# Notes on an Antibody Interface: A Strand Edge Beside a Helix

On the helical side of this binding site, one residue stands out: a glutamate, the only charged side chain among neighbors that are otherwise greasy or very small. Beside it runs a strand rich in alanine, which offers a binder little side chain but plenty of exposed backbone.

The target is a DHHA1 domain-containing protein from Actinomycetes, and the binder is an antibody Fv. No experiment stands behind these notes: every structure and every binding effect is a computer prediction.

Target sequence: GRPAAVALAGISSDTGKPVIFVAVNGPAQDSGIKAGDLVRSASVILGGGGGGKPDFAQGGGQDARKIGEALRAVEQQVRSQQVSEA

Starting binder, heavy then light chain: VH: QVQLVQSGAEVKKPGSSVKVSCKASGGSFSIYIISWVRQAPGQGLEWMGGILPGFGKTNYAQKFQGRVTITADESTSTAYMELSSLRSEDTAVYYCARTDGPSGGFASLGKLALAIWGQGTTVTVSS VL: QSALTQPASVSASPGQSITISCTGTSSDVGNILFVSWYQQHPGKAPKLLIFDVSKRPSGVSHRFSGSKSGNTASLTISGLQAEDEADYYCSSILTPLNFVFGTGTKVTVL

Folding the sequences together gives this model.
């Protein structure tokens, strides 16, 4: 299929702090998009850290108000890498 | 408008396996999590595992690790749950359920609740 | 292996309000991310009532409300009606591919 990514973020009900998960399919990985890289970038925006495998990763931070910004950054990064590959 | 339609009831002998299907209609399949939940007679709901179909990502509840396999076929928009080494205590109704997340795959985790449920599949394990 | 603890049963007369608790009590549920609530009538599949702690899906009565304090979530049913007699389950999403259900509460309308 086509390159695709999924990013899911929210606020931990226990801590009130943001968490983020990213999954990336095979075609997206073949074009150089890695879930760990996306999560690391998003977690910096959230004020924290994260990482994982090329297909699935998680992270988080301190500032839940930044979740929208972090999700948009992941989306933009995915789209820019897809355009570079075309 | 999204519906999940499950395969029909099964009667199985101890030691055998069962494979239940869950066909999704209406909308995208690959970016929504499908979970399997069972309910033994007179008992509560028990999460068995789930899959993110287009991404080949699965996870299973510890209780079922090693006996359950969850798969998906994107071409038919169908998820499957196979439970092996059946015992009488596996007699239950098995449900598939899906999140109603936003389009495009970028969503708050709070939207991962199981919004859409299949009708259930009764599996009876008896000798 | 983990479950969220709920009272086994709650009963009240029509018109009264009830509250059902849902408590995480083990290390597996100590990082509860999000809470949802489900209603199940006998012989039917569960129906989503509340997601993300306190939000109602379209079509769910305002008589159902959710809240959370610490590691305890609550579902409140106000103006209790006969049709509310059912089993109720809380659930927590631990990660996108990891869910846990509560033990369930049978609501009886007297």
């Amino acid at each position: 299929g086509r390159p695709a990514a999924v990013a899911l973020a929210g606020i931990s009900s226990d801590t009130g702090k943001p968490v983020i998960f990213v999954a990336v399919n095979g075609p997206a990985q073949d074009s150089g998009i890695k879930a760990g890289d996306l999560v690391r970038s998003a977690s910096v925006i959230l004020g924290g850290g994260g990482g994982g495998k090329p297909d699935f990763a998680q992270g988080g931070g301190q500032d839940a108000r930044k979740i929208g910004e972090a999700l948009r950054a992941v989306e933009q990064q995915v789209r820019s890498q897809q355009v570079s590959e075309a | 408008q999204v519906q999940l339609v499950q395969s029909g009831a099964e009667v199985k002998k101890p030691g055998s396996s069962v494979k239940v299907s869950c066909k999704a209609s209406g909308g995208s399949f690959s970016i929504y999590i499908i979970s399997w939940v069972r309910q033994a007679p007179g008992q509560g709901l028990e999460w068995m595992g789930g899959i993110l179909p287009g991404f080949g990502k699965t996870n299973y509840a510890q209780k079922f690790q090693g006996r359950v396999t969850i798969t998906a076929d994107e071409s038919t928009s169908t998820a499957y749950m196979e439970l092996s080494s059946l015992r009488s205590e596996d007699t239950a109704v098995y449900y598939c359920a899906r999140t109603d997340g936003p389009s495009g795959g970028f969503a708050s985790l709070g939207k991962l609740a199981l919004a859409i449920w299949g009708q259930g599949t009764t599996v009876t394990v008896s000798s | 292996q983990s479950a969220l603890t709920q009272p086994a049963s709650v009963s009240a007369s029509p018109g009264q309000s009830i509250t059902i608790s849902c408590t995480g009590t083990s290390s597996d549920v100590g990082n509860i991310l999000f809470v949802s609530w489900y209603q199940q009538h006998p012989g039917k599949a569960p129906k989503l009532l509340i997601f993300d702690v306190s939000k109602r899906p379209s079509g769910v009565s305002h008589r159902f409300s959710g809240s959370k304090s610490g590691n305890t979530a609550s579902l409140t049913i106000s103006g209790l009606q006969a049709e509310d007699e059912a089993d109720y389950y809380c659930s927590s999403i631990l990660t996108p591919l990891n869910f846990v259900f509560g033990t369930g509460t049978k609501v009886t309308v007297l």

Residues are numbered sequentially along each chain, not by an antibody scheme. Binder residues carry the prefix H: (heavy) or L: (light); target residues have none.

The glutamate is Glu75. In the starting model, H:Phe106 packs against it and Ala7. Nearby, the backbone of the third heavy-chain loop (CDR-H3) hydrogen-bonds with Ala7 and Ala9. H:Phe55 covers the strand residues from Ala4 to Val6 and Ala23 to Asn25, while the light chain meets the stretch from Gly10 to Asp14. The starting binder is the first incumbent.

## 1. H:F55L/H:K57I

Both mutations fall in CDR-H2. The variant is predicted to diminish binding, so the incumbent stays. H:Phe55 packs on Ala4, Ala5, Val6, Ala23, Val24 and Asn25, and H:Lys57 lies against Phe56. For the replacements, the model settles on no reliable placement, so their contacts cannot be read. Leucine's smaller, non-aromatic side chain may cover this broad patch less well, but the pair does not separate the two effects.

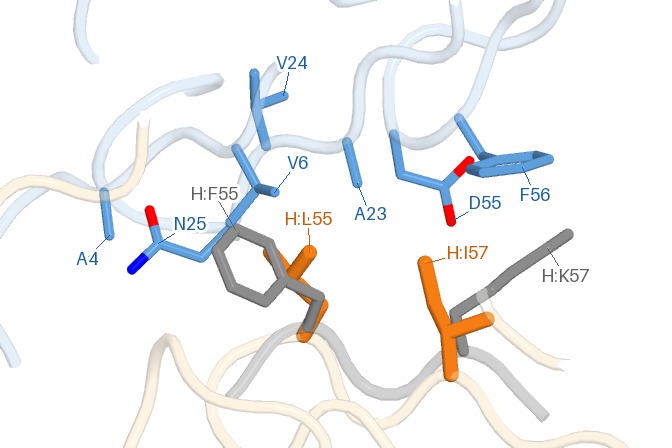
Close-up of H:F55L/H:K57I, with the old side chains in gray, the new ones in orange and target residues, including Val6, Ala23 and Phe56, in blue. Each close-up shows one of several predicted models, with close polar atoms joined by dashes; the text follows the consensus of the predictions, so the two can differ.

## 2. H:F106W/L:L33V

One mutation sits in CDR-H3, the other in CDR-L1. Predicted affinity falls, and the incumbent is kept. H:Phe106 touches Ala7 and Glu75; L:Leu33 packs on Ser12 while its backbone hydrogen-bonds to Ser13. Neither new side chain has a trustworthy position. Tryptophan is larger than phenylalanine and may not fit the same space, though the valine could also contribute.

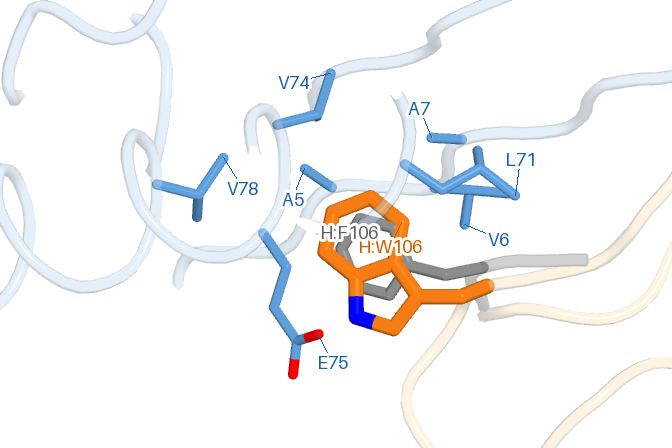
Close-up of H:F106W near Ala7, Leu71, Val74 and Glu75.

## 3. H:G104V/H:F106L

These CDR-H3 mutations are two positions apart. The predicted effect is negative, and the incumbent remains. H:Gly104 has no lasting target contact to lose, whereas H:Phe106 packs on Ala7 and Glu75. The new placements are again unreliable. Leucine lacks the flat ring of phenylalanine, which may matter here, but valine also adds bulk where glycine had none.

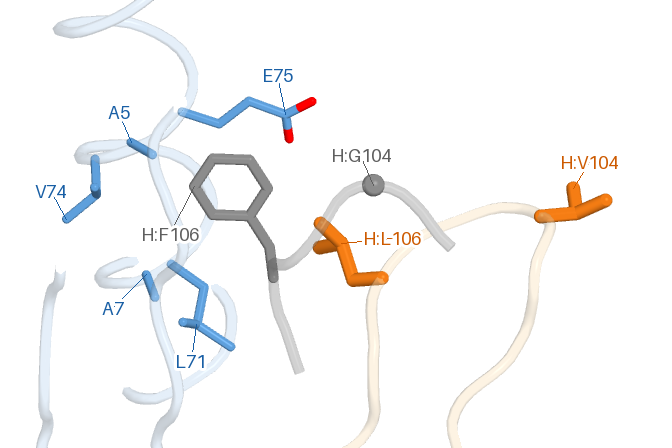
Close-up of H:G104V/H:F106L, laid onto the earlier design's pose, near Ala7, Leu71 and Glu75.

## 4. L:G30R/L:L33N

Both mutations are in CDR-L1. This variant is predicted to boost binding and becomes the incumbent. L:Leu33 packs on Ser12, with a backbone hydrogen bond to Ser13. L:Asn33 instead hydrogen-bonds with Ser12, and its side chain reaches the backbone of Ser13 and Asp14. A polar side chain plausibly suits this polar stretch better than leucine. L:Arg30 makes only the same slight contact with Asp14 as the glycine did, so its share is unclear. The gain comes despite the loss of a hydrogen bond from H:Ser108 to the backbone of Ala9.

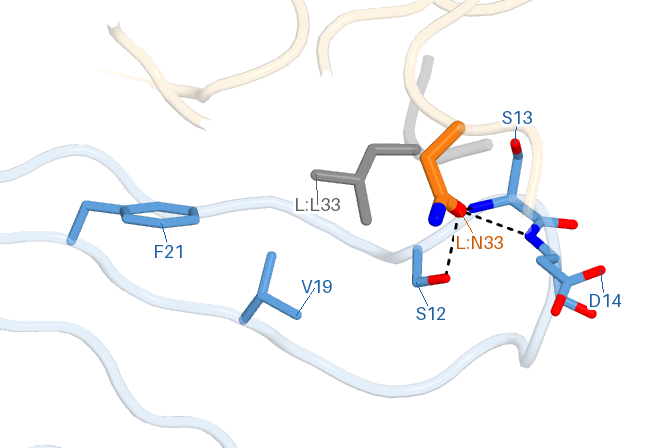
Close-up of L:L33N near Ser12, Ser13 and Asp14.

## 5. H:P102V/L:I32K

The first mutation is in CDR-H3, the second in CDR-L1. Predicted affinity is essentially unchanged, and the incumbent stays. H:102 lacks a steady target contact with either residue. L:Ile32 only grazes Ser13, while L:Lys32 packs on Asp14 and makes a backbone hydrogen bond to it. Lysine's positive charge suits an aspartate, yet no net benefit appears, and the contacts do not say why.

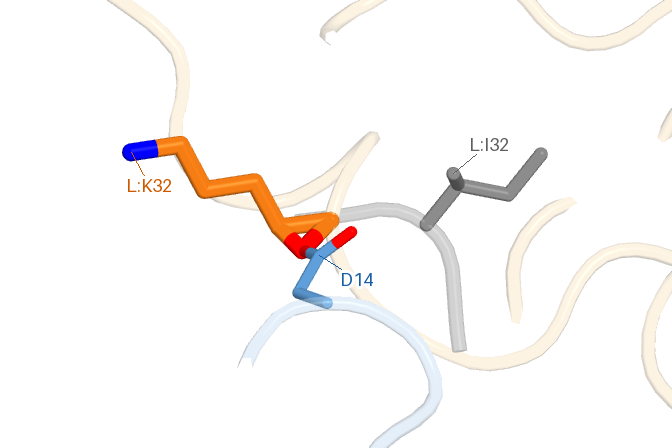
Close-up of L:I32K beside Asp14.

## 6. H:F106L/L:I32L

Here a CDR-H3 mutation joins one in CDR-L1. The variant is predicted to destabilize the complex and is set aside. In the incumbent, H:Phe106 contacts Ala7, Val74 and Glu75, while L:Ile32 has only a faint contact with Ser13. Neither leucine is placed with confidence. Since H:Phe106 has more contact to lose, its missing ring is the likelier cause, though that remains an inference.

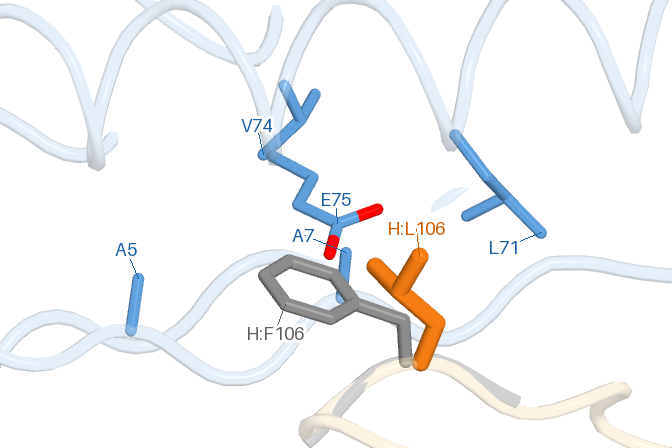
Close-up of H:F106L near Ala7, Val74 and Glu75.

## 7. H:F55P/L:P96E

CDR-H2 gains a proline, and CDR-L3 exchanges one for glutamate. Predicted affinity falls sharply, so the incumbent holds. H:Phe55 covers six target residues, from Ala4 to Val6 and from Ala23 to Asn25; L:Pro96 packs on Leu8, Phe21 and Phe56. Neither replacement has a dependable pose. A negative charge is a poor match for the greasy surroundings of L:96, and proline is much smaller than phenylalanine; either could explain the drop.

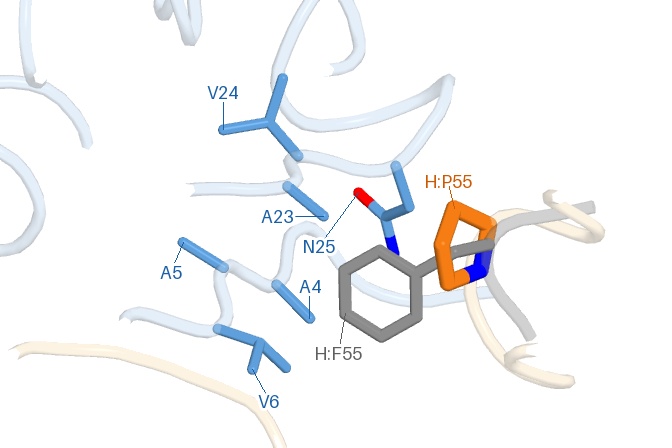
Close-up of H:F55P, laid onto the earlier design's pose, near Ala4, Val6, Ala23 and Asn25.

## 8. H:A107G/H:S108R

These mutations are neighbors in CDR-H3. The variant is predicted to stabilize the complex by a large margin and becomes the incumbent. H:Gly107 keeps the backbone hydrogen bonds with Ala7 and Ala9 that H:Ala107 made. H:Ser108 had only a marginal contact with Ala9, whereas H:Arg108 packs on Ile67 in the helix. The longer side chain probably helps by reaching that new surface, but the glycine's contribution is not isolated.

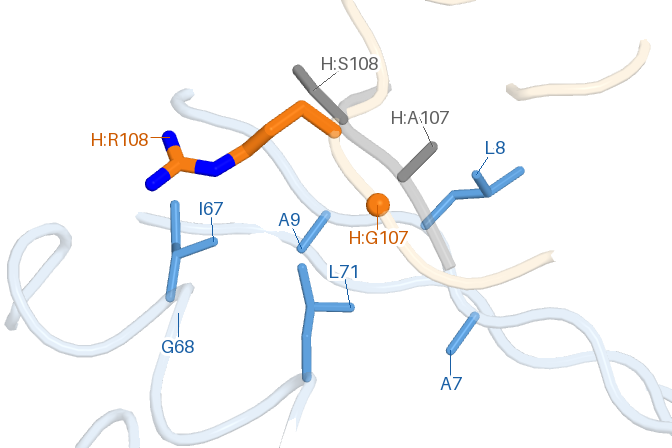
Close-up of H:A107G/H:S108R near Ala7, Ala9 and Ile67.

## 9. H:G107F/H:L109I

Two CDR-H3 positions along the target strand change together. The predicted effect is strongly negative, and the incumbent remains. H:Phe107 packs on Ala5, Val74 and Glu75, but the backbone hydrogen bonds with Ala7 and Ala9 disappear. H:Leu109 had packed on Leu8, Ala9, Gly10 and Phe21 and paired with Ala9; H:Ile109 touches only Leu71. Contacts from H:Ile31, H:Pro102 and H:Phe106 are lost too. A bulky ring in place of glycine may push the loop away from the strand.

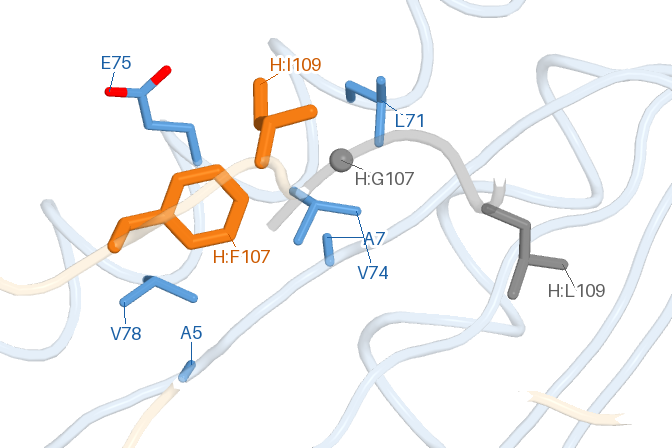
Close-up of H:G107F/H:L109I, with the old binder laid onto the new pose, near Ala5, Leu71, Val74 and Glu75.

## 10. H:R108Y/H:L112T

Both mutations belong to CDR-H3. Predicted affinity declines, and the incumbent stays. H:Tyr108 still packs on Ile67 and adds Gly10, while H:Thr112 continues to touch Leu8, as H:Leu112 did. The contact lists therefore do not explain the loss. One possibility is that threonine, smaller and more polar than leucine, is a weaker partner for Leu8.

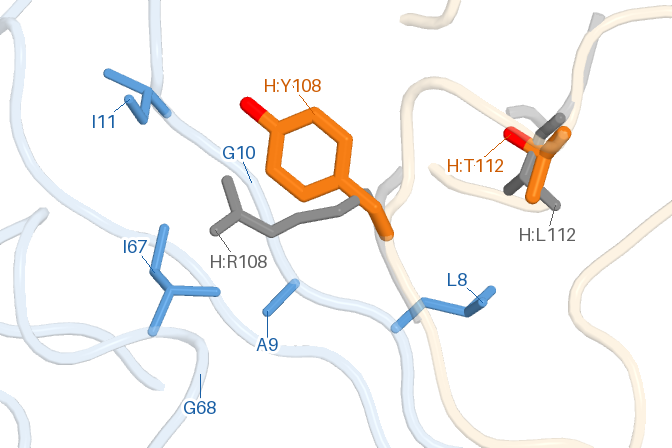
Close-up of H:R108Y/H:L112T near Leu8, Gly10 and Ile67.

## 11. H:F106V/L:F34L

Each chain loses an aromatic ring, one in CDR-H3 and one in CDR-L1. The variant is predicted to diminish binding greatly and is not carried forward. H:Phe106 packs on Ala5, Ala7, Val74 and Glu75; H:Val106 keeps Glu75 and picks up Leu71. L:Phe34 packs on Gly10 and Ile11, but L:Leu34 merely brushes Ser13. Smaller side chains plausibly leave both areas underfilled, in proportions the pair cannot reveal.

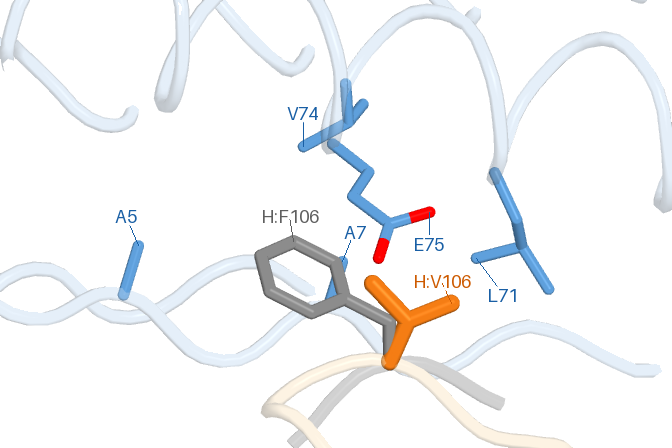
Close-up of H:F106V near Ala7, Leu71, Val74 and Glu75.

## 12. H:L52Y/H:L112T

CDR-H2 and CDR-H3 each change once. The complex is predicted to be heavily destabilized, leaving the incumbent in place. H:Tyr52 still packs on Val6, and H:Thr112 on Leu8, so both direct contacts survive. What disappears is the packing of H:Ile31 on Val6. The larger tyrosine may crowd that neighbor, but the threonine's effect cannot be subtracted.

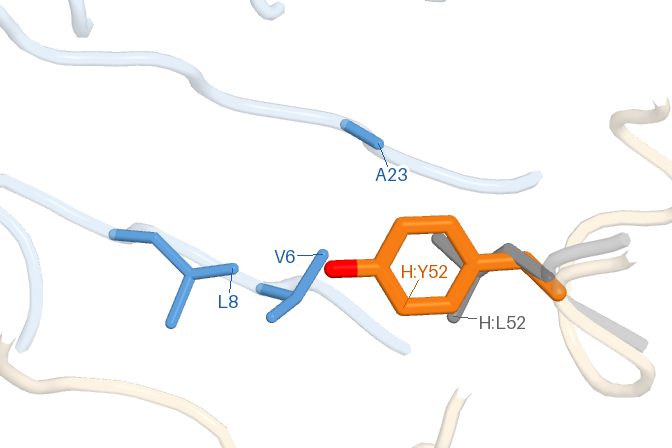
Close-up of H:L52Y near Val6, Leu8 and Ala23.

## 13. H:L109V/L:T95I

A CDR-H3 mutation is paired with one in CDR-L3. Predicted affinity drops steeply, and the incumbent is retained. The whole pose shifts. H:Val109 packs on Gly10 and Ile67, giving up Leu8, Ala9, Phe21 and the backbone pairing with Ala9. L:Ile95 still packs on Phe21, as the threonine did. Contacts from H:Pro102, L:Asn31 and L:Asn33 also go. Valine's shorter side chain may fail to hold leucine's place.

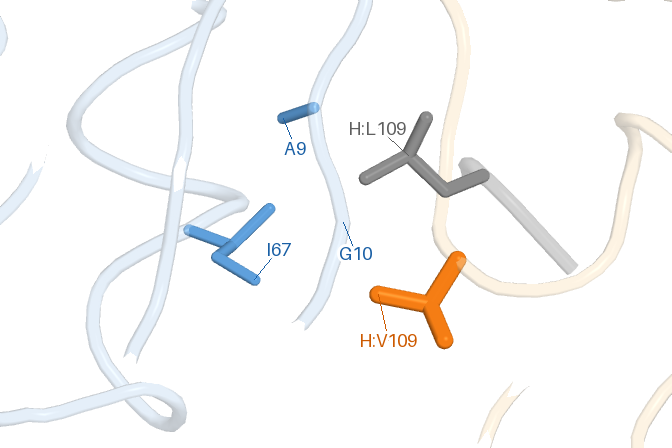
Close-up of H:L109V, with the old binder laid onto the new pose, near Ala9, Gly10 and Ile67.

## 14. H:F55L/L:F34L

Leucine replaces phenylalanine in both CDR-H2 and CDR-L1. The predicted effect is markedly negative, so the incumbent survives. H:Leu55 keeps Ala4, Ala23 and Asn25 but loses Ala5, Val6 and Val24. L:Leu34 has no steady contact where L:Phe34 packed on Gly10 and Ile11. L:Asn31 and L:Asn33 lose contacts with Asp14 and Ser13. Reduced size is a reasonable explanation at both positions.

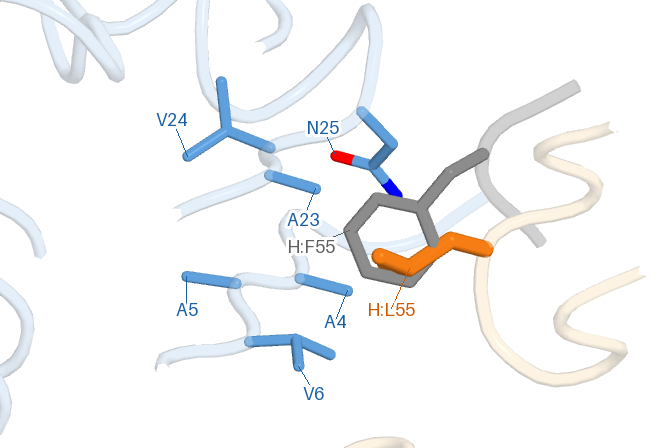
Close-up of H:F55L near Ala4, Val6, Ala23 and Asn25.

## 15. L:F34Y/L:L94P

The light chain changes in CDR-L1 and CDR-L3. This variant is predicted to boost binding and becomes the incumbent. L:Tyr34 still packs on Gly10 and Ile11, and its side chain adds a hydrogen bond to the backbone of Ile11. L:Pro94 makes only faint contacts with Ile11, Ser12 and Ser13. Elsewhere, H:Lys57 and L:Leu97 gain Phe21, and L:Arg30 pairs with the backbone of Ser13, while H:Leu109, L:Asn31 and L:Asn33 each lose a contact. Keeping the ring while adding a polar group probably helps, though the proline may share the credit.

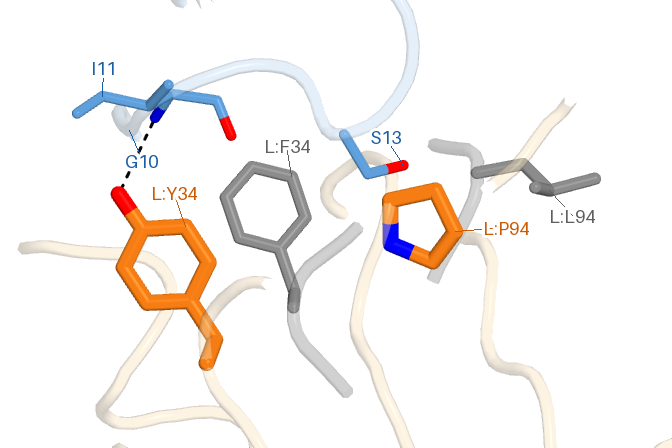
Close-up of L:F34Y/L:L94P near Gly10, Ile11 and Ser13.

## 16. H:P102L/H:F106D

Both mutations lie in CDR-H3. Predicted affinity falls dramatically, and the incumbent stands. H:Leu102 barely meets Leu8, where H:Pro102 packed. H:Phe106 had contacted Ala5, Ala7, Val74, Glu75 and Val78; H:Asp106 holds none of them. Backbone hydrogen bonds from H:Gly105 and H:Gly107 to Ala7 vanish as well. An aspartate is poorly suited to nonpolar neighbors and a glutamate of like charge, a likely reason for the loss.

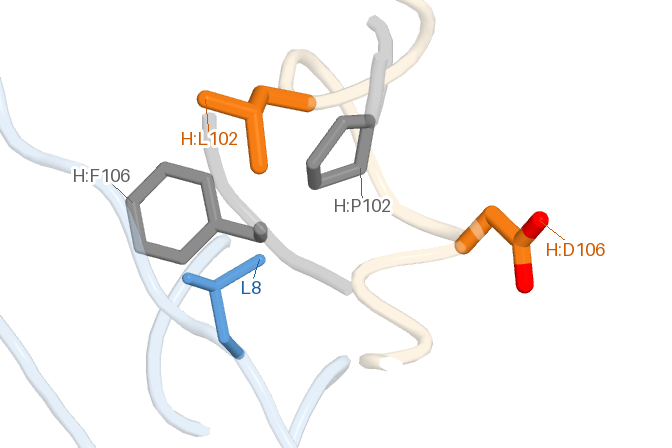
Close-up of H:P102L/H:F106D, with the old binder laid onto the new pose, near Leu8.

## The best design

The overall best is the variant L:F34Y/L:L94P, which also carries L:G30R, L:L33N, H:A107G and H:S108R. It is predicted to bind far more strongly than the starting binder.

Final binder, heavy then light chain: VH: QVQLVQSGAEVKKPGSSVKVSCKASGGSFSIYIISWVRQAPGQGLEWMGGILPGFGKTNYAQKFQGRVTITADESTSTAYMELSSLRSEDTAVYYCARTDGPSGGFGRLGKLALAIWGQGTTVTVSS VL: QSALTQPASVSASPGQSITISCTGTSSDVRNINYVSWYQQHPGKAPKLLIFDVSKRPSGVSHRFSGSKSGNTASLTISGLQAEDEADYYCSSIPTPLNFVFGTGTKVTVL

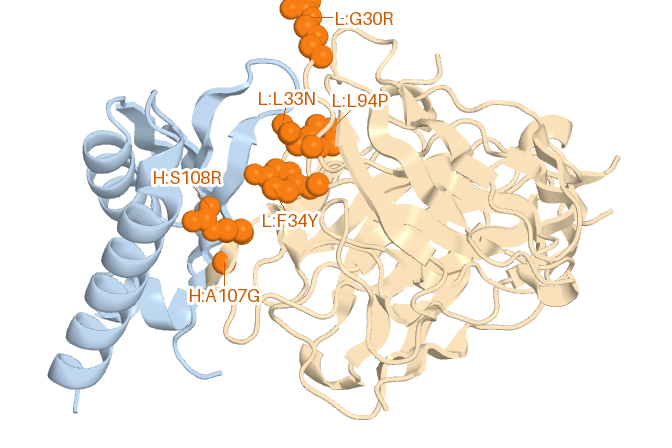
The whole final complex, with the target in pale blue, the binder in pale orange and the side chains that differ from the start as orange spheres.

## What this target wants from a binder

The predictions favor a CDR-H3 that pairs with the strand through its backbone, from H:105, H:107 and H:109 to Ala7 and Ala9. Position H:107 calls for a small residue: alanine and glycine both keep the pairing, while phenylalanine loses it. H:109 favors leucine; isoleucine and valine both fare far worse, though always alongside another mutation.

Large aromatic side chains carry the flanks. Phenylalanine is favored at H:55, over the strand, and at H:106, beside Val74 and Glu75. Every replacement tried at either position scores worse, but always in a pair. At L:34, an aromatic ring against Gly10 and Ile11 is favored, with tyrosine's added hydrogen bond a promising extra.

Around Ser12 to Asp14, a polar side chain such as L:Asn33 looks useful. H:Arg108, reaching Ile67, appears in the largest gain, but shares it with H:Gly107. Leucine remains the safer choice at H:52 and H:112, with the causes unresolved.

The choices to avoid are shrinking the aromatic anchors, putting bulk at H:107, and placing negative charge at H:106 or, more tentatively, L:96.